Swapping residues in an antibody Fv against a Bacillaceae cytoplasmic protein

Target, a cytoplasmic protein from Bacillaceae (possibly one domain of it): MENHVKKAHRFSLNNRKDLEKDTICGCFYCLKIFSPVEITEWWDNEDTAVCPHCGIDSVIGESSGFPITKMFLKEMHKERF

Starting Fv, numbered sequentially along each chain: VH: QVQLVESGPEMRKPGESLKISCKTSGYTRRKPYIAWVRQLPGKGLQWMGIIDRDDSDKRYHPSVQGHVTMSTDSSLTTAYLQWSSLKASDTGIYYCARALLMSSGNTLIESWGQGTLVTVSS VL: DIQLTQSPDSLAVSLGERATINCKSSQSLLDSGNGRNGLAWYQHKSGQPPKLLFFWASSRDSGVSDRFSGSGSGTDFTLTIDNLQAEDVALYYCQHYYDNIYNFGQGTKLEIK

In silico complex, binder last:
């Protein structure tokens, strides 16, 4: 569990290509789950998603292979923050 | 979880130098900003400044500009606050804090160290 | 730079009642680019480091009780604590992160009446 959460965080960086094919994503700071089409701000040369709800670069999409659930996002939050 | 551990209490006389430290630990994917905030006796919290962890970008509150220096260790785990010449009015508690880059381009203090007590007296 | 003025400087409120703390900014904190106000609230209990309560004025940080709420926009902001508990005794600060110098308000001391 802990090892899986640490591996998941890397999918919040340079994730635009993956998010553009995803239908669901979540933020592990504010814990909101939403559609990637809502993302309007990108960092790292327009390649890293910024959460449209809290403004932090903590977005992970379903193509990461990790569950996009509030429970898993809470675990990522605890580990990172 | 990210943790910030500050160096221990310091006692000094006016005119002496001092360098205090703030060590960060835990998972970090992106180098965080470190803010310094002080609380002088009988006063509230005062933002002193912020530094990018690679020491490439730093801003000071005008009230401390030229009096203190913020810096970081090239090993990337420690931030420092230092005085070349302390004043009695520097007595207070000094917090380091992790600041997150926000969508506005500004930074939000998200977590705090335990504080370092600095006592400057004759 | 932008100054924040809190009111009151101190207040005493009975257990179970509502505490209200105001923060007024010398200029608008509303970012036209993202529609958010660059204002945060912190709780500072004796013997502990400060704790983030709210950011963007009304966004609750993780682990903050739903008895707390943040509101306001532009220049006027409010922290409200419903059903006041003994553990809420603390100093409360607003802080802006709108411009280059991120001043705190002077603080508000909350006590149990």
């Amino acid at each position: 569990m802990e090892n899986h959460v640490k591996k998941a965080h890397r999918f919040s960086l340079n994730n635009r290509k993956d998010l553009e094919k995803d239908t669901i994503c979540g933020c592990f700071y504010c814990l909101k789950i939403f559609s990637p089409v809502e993302i309007t701000e990108w960092w790292d040369n327009e390649d890293t998603a910024v959460c449209p709800h809290c403004g932090i670069d903590s977005v992970i999409g379903e193509s990461s292979g990790f569950p996009i659930t509030k429970m898993f996002l809470k675990e990522m939050h605890k580990e990172r923050f | 979880q990210v943790q910030l551990v500050e160096s221990g209490p310091e006692m000094r006389k006016p005119g002496e130098s001092l360098k205090i430290s703030c060590k960060t630990s835990g998972y970090t994917r992106r180098k965080p900003y470190i803010a310094w905030v002080r609380q002088l006796p009988g006063k509230g919290l005062q933002w002193m400044g912020i530094i990018d962890r690679d020491d490439s970008d730093k801003r000071y509150h005008p009230s401390v500009q030229g009096h203190v220096t913020m810096s970081t260790d090239s090993s990337l785990t420690t931030a420092y606050l230092q005085w070349s010449s302390l004043k009695a009015s520097d007595t207070g508690i000094y917090y380091c804090a992790r600041a997150l880059l926000m969508s506005s381009g500004n930074t939000l203090i998200e977590s705090w160290g335990q504080g370092t007590l600095v006592t400057v007296s004759s | 730079d932008i100054q924040l003025t809190q009111s009151p400087d101190s207040l005493a409120v009975s257990l179970g009642e509502r505490a209200t703390i105001n923060c007024k900014s010398s200029q608008s904190l509303l970012d036209s680019g993202n529609g958010r106000n660059g204002l945060a609230w912190y709780q500072h209990k004796s013997g502990q480091p400060p704790k983030l309560l709210f950011f963007w004025a009304s966004s609750r940080d993780s682990g903050v009780s739903d008895r707390f709420s943040g509101s306001g926009s532009g220049t006027d902001f409010t922290l409200t604590i419903d059903n006041l508990q003994a553990e809420d005794v603390a100093l409360y600060y607003c802080q802006h992160y709108y411009d280059n110098i991120y001043n705190f308000g002077q603080g508000t001391k909350l006590e149990i009446k």

All structures and outcomes here were predicted rather than measured, so real binding may differ.

Round 1. For R to T at position 36 of VL, the computed result was weaker binding. The arginine had hydrogen-bonded to the backbone of target P52 and H53 and rested against C54. Threonine kept no stable contact, and the pose shifted, probably because it was too short to reach that loop. The starting design remained the reference.

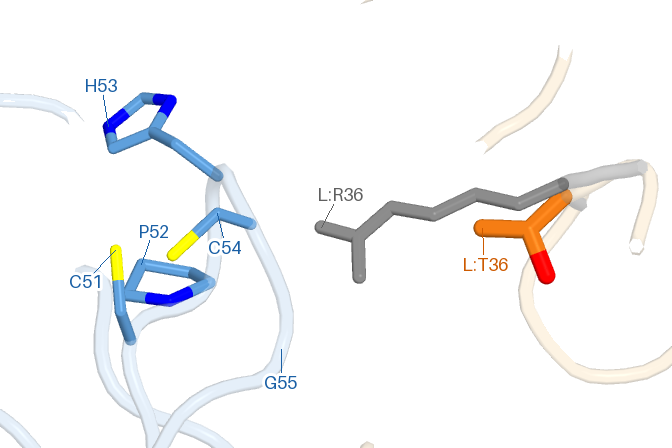
VL R to T at position 36 near target P52, H53 and C54, with the old side chain gray, the new one orange and target residues blue. In every panel, a dashed line is a polar contact in that particular model; the text follows the consensus of the predictions, so the two can differ.

Round 2. Two VH swaps came together, Y to V at position 27 and R to M at position 30, and the predicted outcome was far looser binding. VH Y27 had only grazed target R80, while VH R30 had formed salt bridges with target D44 and D57. The variant could not be placed reliably. Losing the charge was a plausible cause, but the swaps were not separated. Both were dropped.

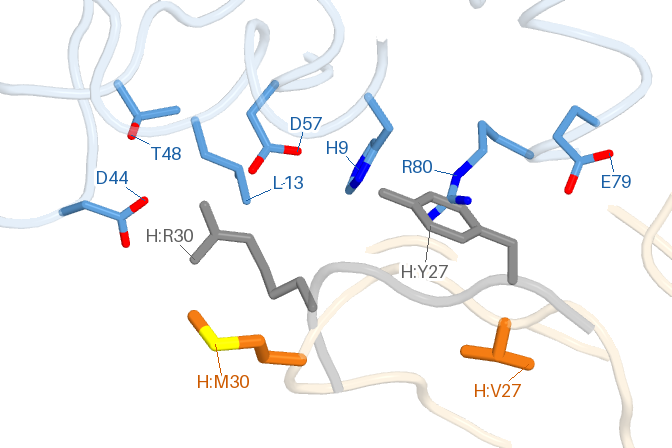
VH Y to V at position 27 and R to M at position 30, with target D44, D57 and R80.

Round 3. Against the reference, a VH variant with R to K at position 29 and R to Y at position 98 came out lower in predicted binding. Lysine preserved the arginine's contacts with target S12, L13 and D57, including the salt bridge. Tyrosine removed a positive charge near target R80 but made no lasting contact. These contacts did not explain the decline, and neither swap was kept.

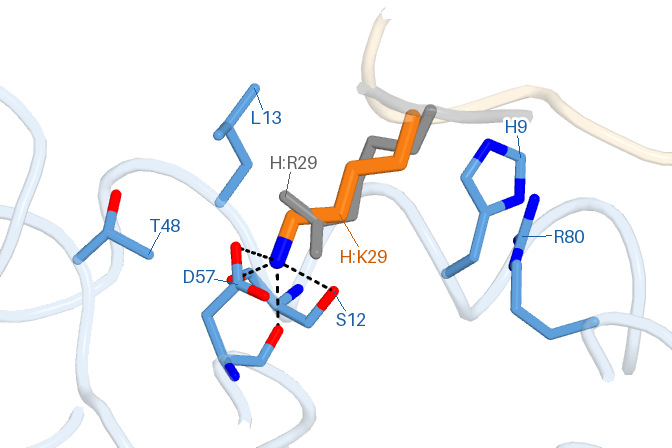
VH R to K at position 29, with target S12, L13 and D57.

Round 4. In VH, P to D at position 32 boosted predicted binding. Neither residue held a contact with the target, but the pose moved. Neighbouring VH K31 gained contact with target W43 and a salt bridge to D44, and VH Q1 gained a backbone hydrogen bond to target K78. Replacing the rigid proline may have let CDR-H1 settle more favorably. This became the reference.

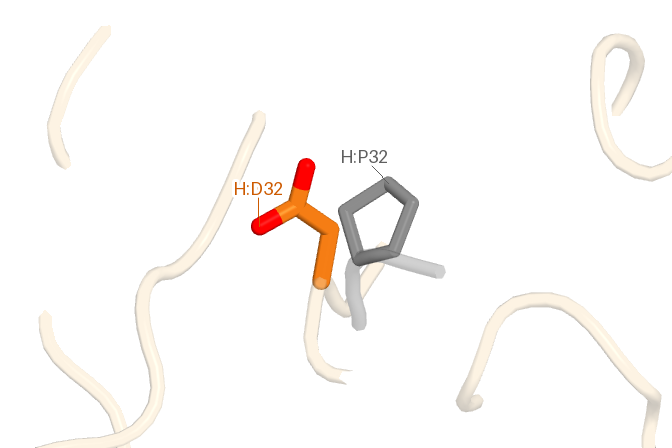
VH P to D at position 32, with no target residue near enough to draw.

Round 5. When R to T at position 29 of VH and S to K at position 62 of VL were introduced, modelled binding declined. VH R29 had formed a salt bridge with target D57, whereas threonine merely brushed R80. At VL 62, both serine and lysine lay against target H77. The lost bridge seemed the likelier cause, though it was not isolated. The reference stood.

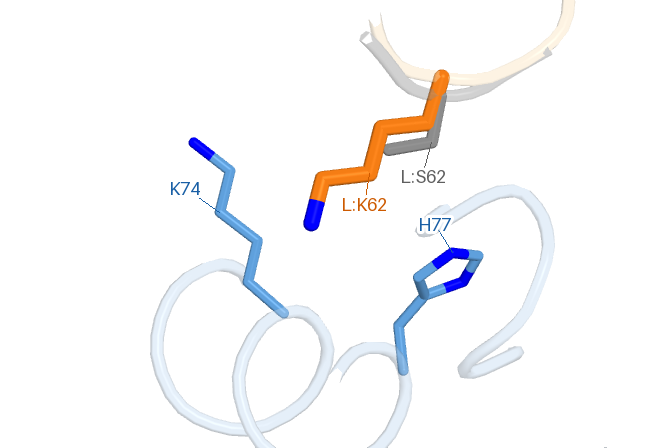
VL S to K at position 62, with target K74 and H77.

Round 6. The calculation for K to T at position 31 of VH gave weaker binding. Lysine had lain against target W43 while pairing with both D44 and D57, and threonine hardly reached D57. This patch apparently suited a long stalk for the aromatic ring and a positive tip for the acids. The lysine stayed.

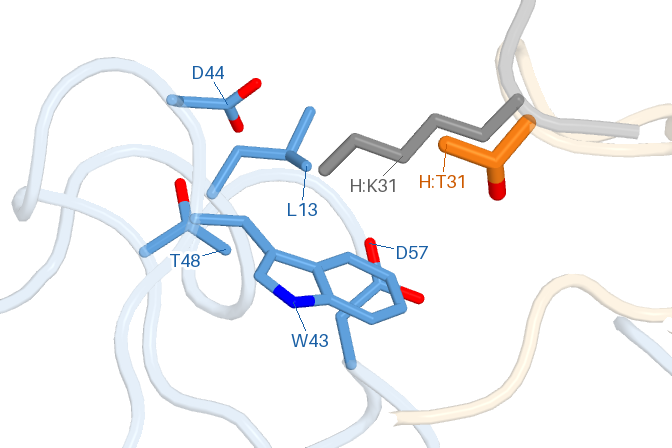
VH K to T at position 31, with target W43, D44 and D57.

Round 7. With D to Y at position 61 of VL, binding was predicted to be far looser. Aspartate had hydrogen-bonded to target Y29, which the new tyrosine scarcely touched. A compact carboxylate is a good acceptor for a tyrosine hydroxyl, and the bulky ring presumably could not take over that geometry. The swap was discarded.

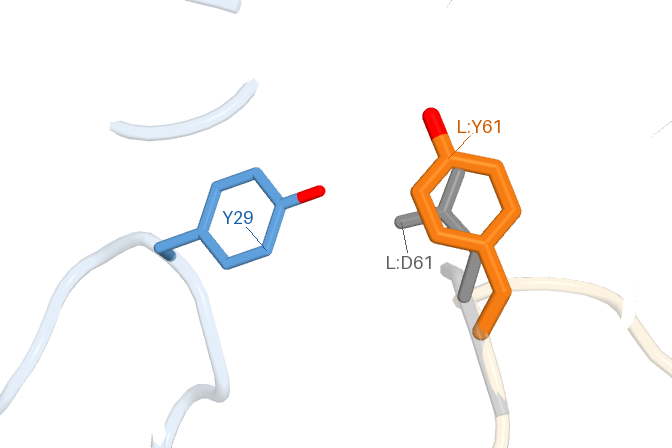
VL D to Y at position 61, with target Y29.

Round 8. Compared with the reference, L to W at position 101 of VH placed lower for predicted binding. Leucine had sat against target W43, while tryptophan made only marginal contact with it. The larger, flatter side chain seemingly fitted less well despite its extra nonpolar surface, so leucine was retained.

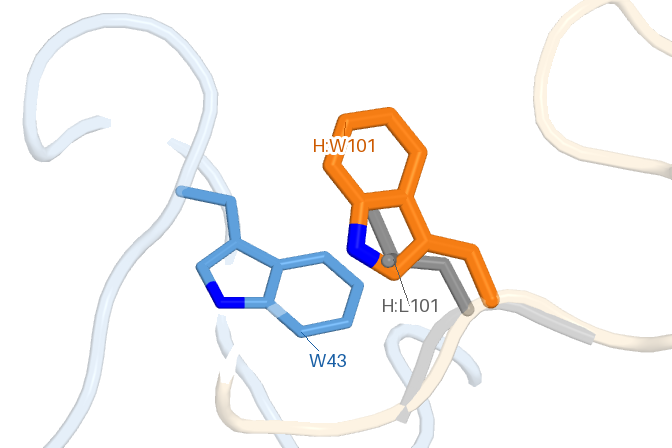
VH L to W at position 101, with target W43.

Round 9. In VH, S to P at position 103 sharply reduced predicted binding. Serine had hydrogen-bonded to target E41 and nestled against G55, with a backbone-to-backbone hydrogen bond there too. The proline variant had no trustworthy pose. Proline lacks both a hydroxyl and a backbone NH and restricts loop shape, any of which could have mattered. It was dropped.

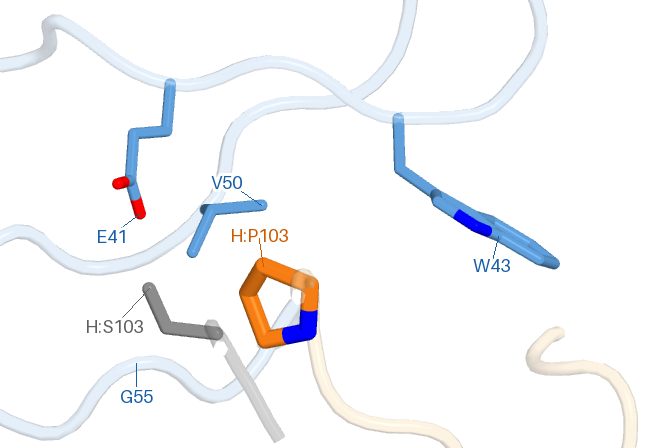
VH S to P at position 103, with target E41 and G55.

Round 10. When R to E at position 98 went into VH, computed binding fell steeply. In the reference, arginine hydrogen-bonded to the backbone of target R80 and leaned on F81. Glutamate traded these for a salt bridge with R80, and VH Q1 gained a backbone bond to target E79. The arginine's contacts apparently counted for more than matching the nearby charge, and it stayed.

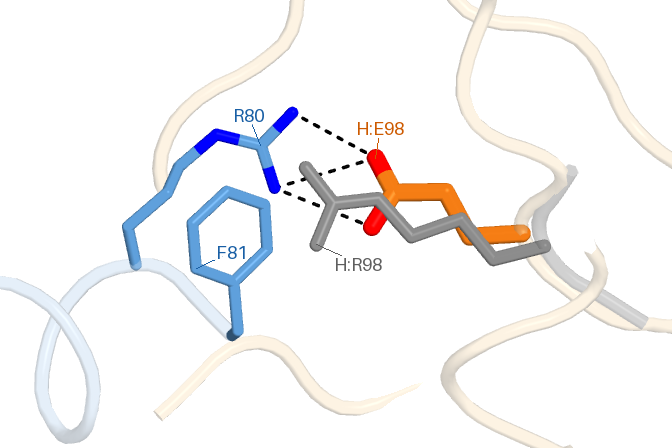
VH R to E at position 98, with target R80 and F81.

Round 11. For S to L at position 59 of VL, tighter binding was computed. Serine had made no consistent contact, whereas leucine reached target C54, and VH V2 also gained contact with target R80. Leucine probably extended the nonpolar cover that VL F55 gave the cysteine. This variant became the reference.

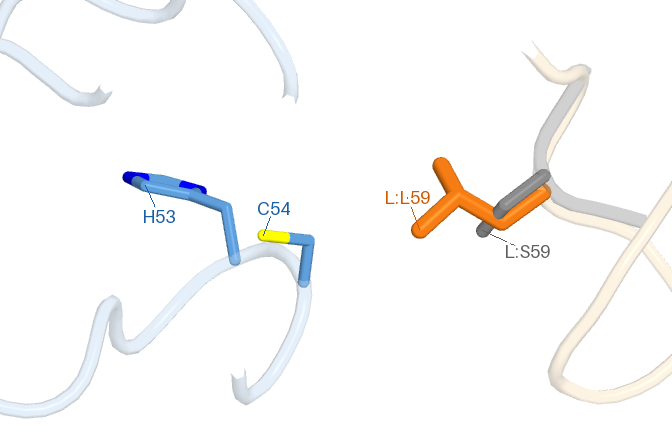
VL S to L at position 59, with target H53 and C54.

Round 12. Two VL swaps, R to K at position 36 and S to L at position 62, gave a binder predicted to be tighter. Arginine had been bonding to the backbone of target P52, and lysine reached both P52 and H53. Serine had just skimmed target H77, while leucine settled against L31 and H77. Elsewhere, VH S103 regained its bond to target E41, and VL W56 gained nonpolar contact with target C54. Either swap could have helped, and both entered the reference.

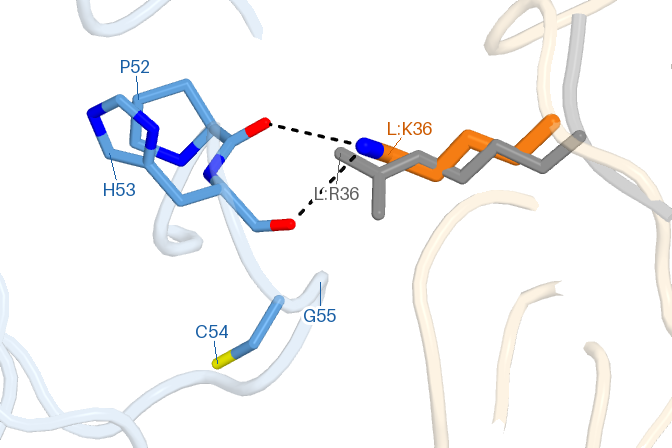
VL R to K at position 36, with target P52, H53 and C54.

Round 13. Set against the reference, L to D at position 100 of VH plus L to E at position 59 of VL fared far worse in predicted binding. The VH leucine had contacted target Y29 and F81, and the VL leucine target C54. The Fv adopted a different pose, with the aspartate by target T69, K70 and M71 and the glutamate grazing K78. Charges probably suited the original nonpolar contacts poorly, though neither swap was tested alone. Both were discarded.

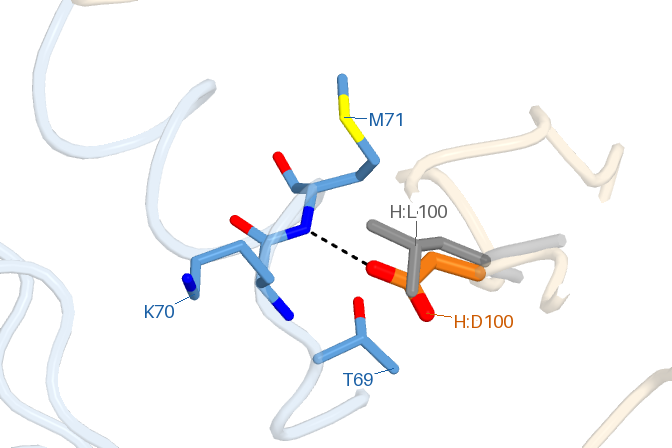
VH L to D at position 100, with target T69, K70 and M71 and the old binder laid onto the new pose.

Round 14. In VL, D to M at position 61 reduced modelled binding. Methionine still lay against target Y29 but lost the aspartate's hydrogen bond, even as VH E110 picked one up with that tyrosine. Together with round 7, this suggested that the position needed a small acceptor. Aspartate was kept.

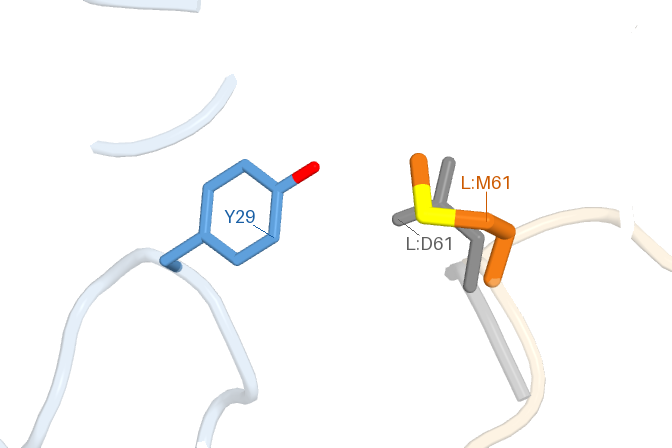
VL D to M at position 61, with target Y29.

Round 15. When M to W at position 102 was introduced into VH, predicted binding dropped heavily. Methionine had contacted target I56, and tryptophan spread across Y29, C54, G55 and I56. VH L100 also reached I56, but VL W56 lost its nonpolar contact with target C54. The ring may have crowded a site better served by a flexible chain, so methionine remained.

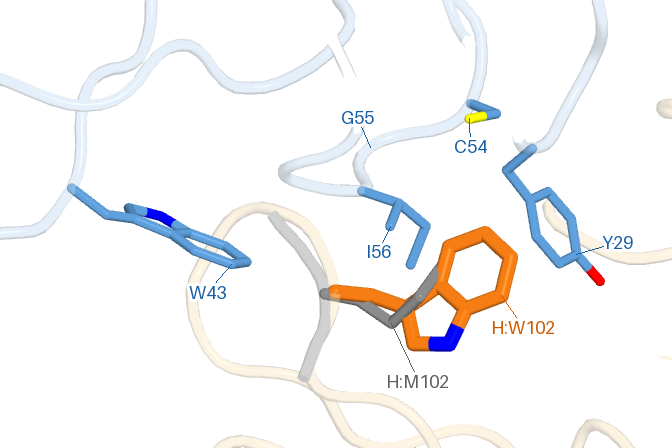
VH M to W at position 102, with target Y29, C54, G55 and I56.

Round 16. Computed binding was about unchanged for Y to D at position 27 of VH. Tyrosine had hydrogen-bonded to target R80 and rested against it, whereas aspartate sat near the like-charged E79. VH R29 gained contacts with target R80 and F81, perhaps offsetting the loss. The reference kept its tyrosine.

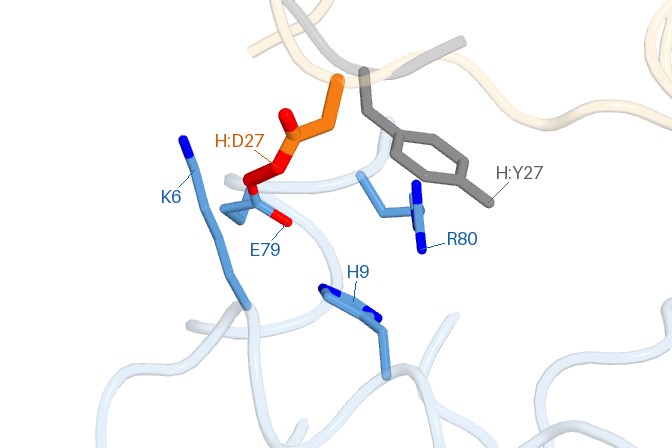
VH Y to D at position 27, with target E79 and R80.

The best design came from round 12. It carried P to D at position 32 in VH and, in VL, R to K at position 36 and S to L at positions 59 and 62. It had a confidently modelled interface and was predicted to bind far better than the start.

Final Fv: VH: QVQLVESGPEMRKPGESLKISCKTSGYTRRKDYIAWVRQLPGKGLQWMGIIDRDDSDKRYHPSVQGHVTMSTDSSLTTAYLQWSSLKASDTGIYYCARALLMSSGNTLIESWGQGTLVTVSS VL: DIQLTQSPDSLAVSLGERATINCKSSQSLLDSGNGKNGLAWYQHKSGQPPKLLFFWASLRDLGVSDRFSGSGSGTDFTLTIDNLQAEDVALYYCQHYYDNIYNFGQGTKLEIK

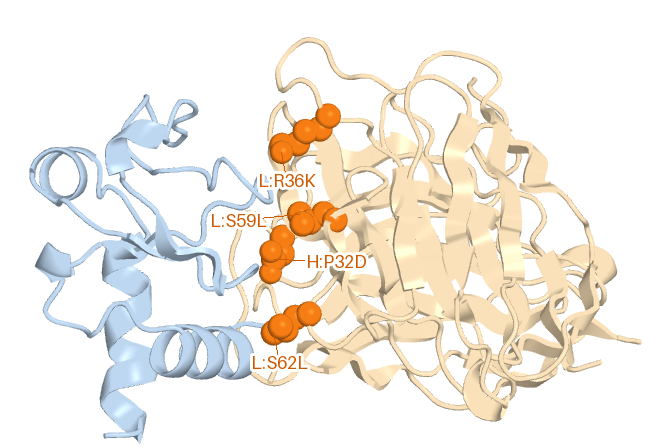
The final complex, with the target pale blue, the binder pale orange and side chains that differ from the start as orange spheres.

Overall, the predictions favored positive side chains facing target D44 and D57, notably VH K31 and probably VH R29, and a long donor at VL 36 for the target's P52 and H53 backbone. They also favored VH S103 for target E41 and G55, VH R98 for target R80 and F81, and VL D61 for target Y29.

The preferred nonpolar side chains were medium-sized: VH L101 at target W43, VH M102 at I56 and VL L59 at C54, with less direct evidence for VH L100 at Y29 and F81 and VL L62 at L31 and H77. Aspartate beat proline at VH 32, apparently indirectly. The predictions argued against shortening the basic contacts, putting acids at VH 98 or the nonpolar sites, proline at VH 103, and bulky aromatics at VH 101, VH 102 or VL 61.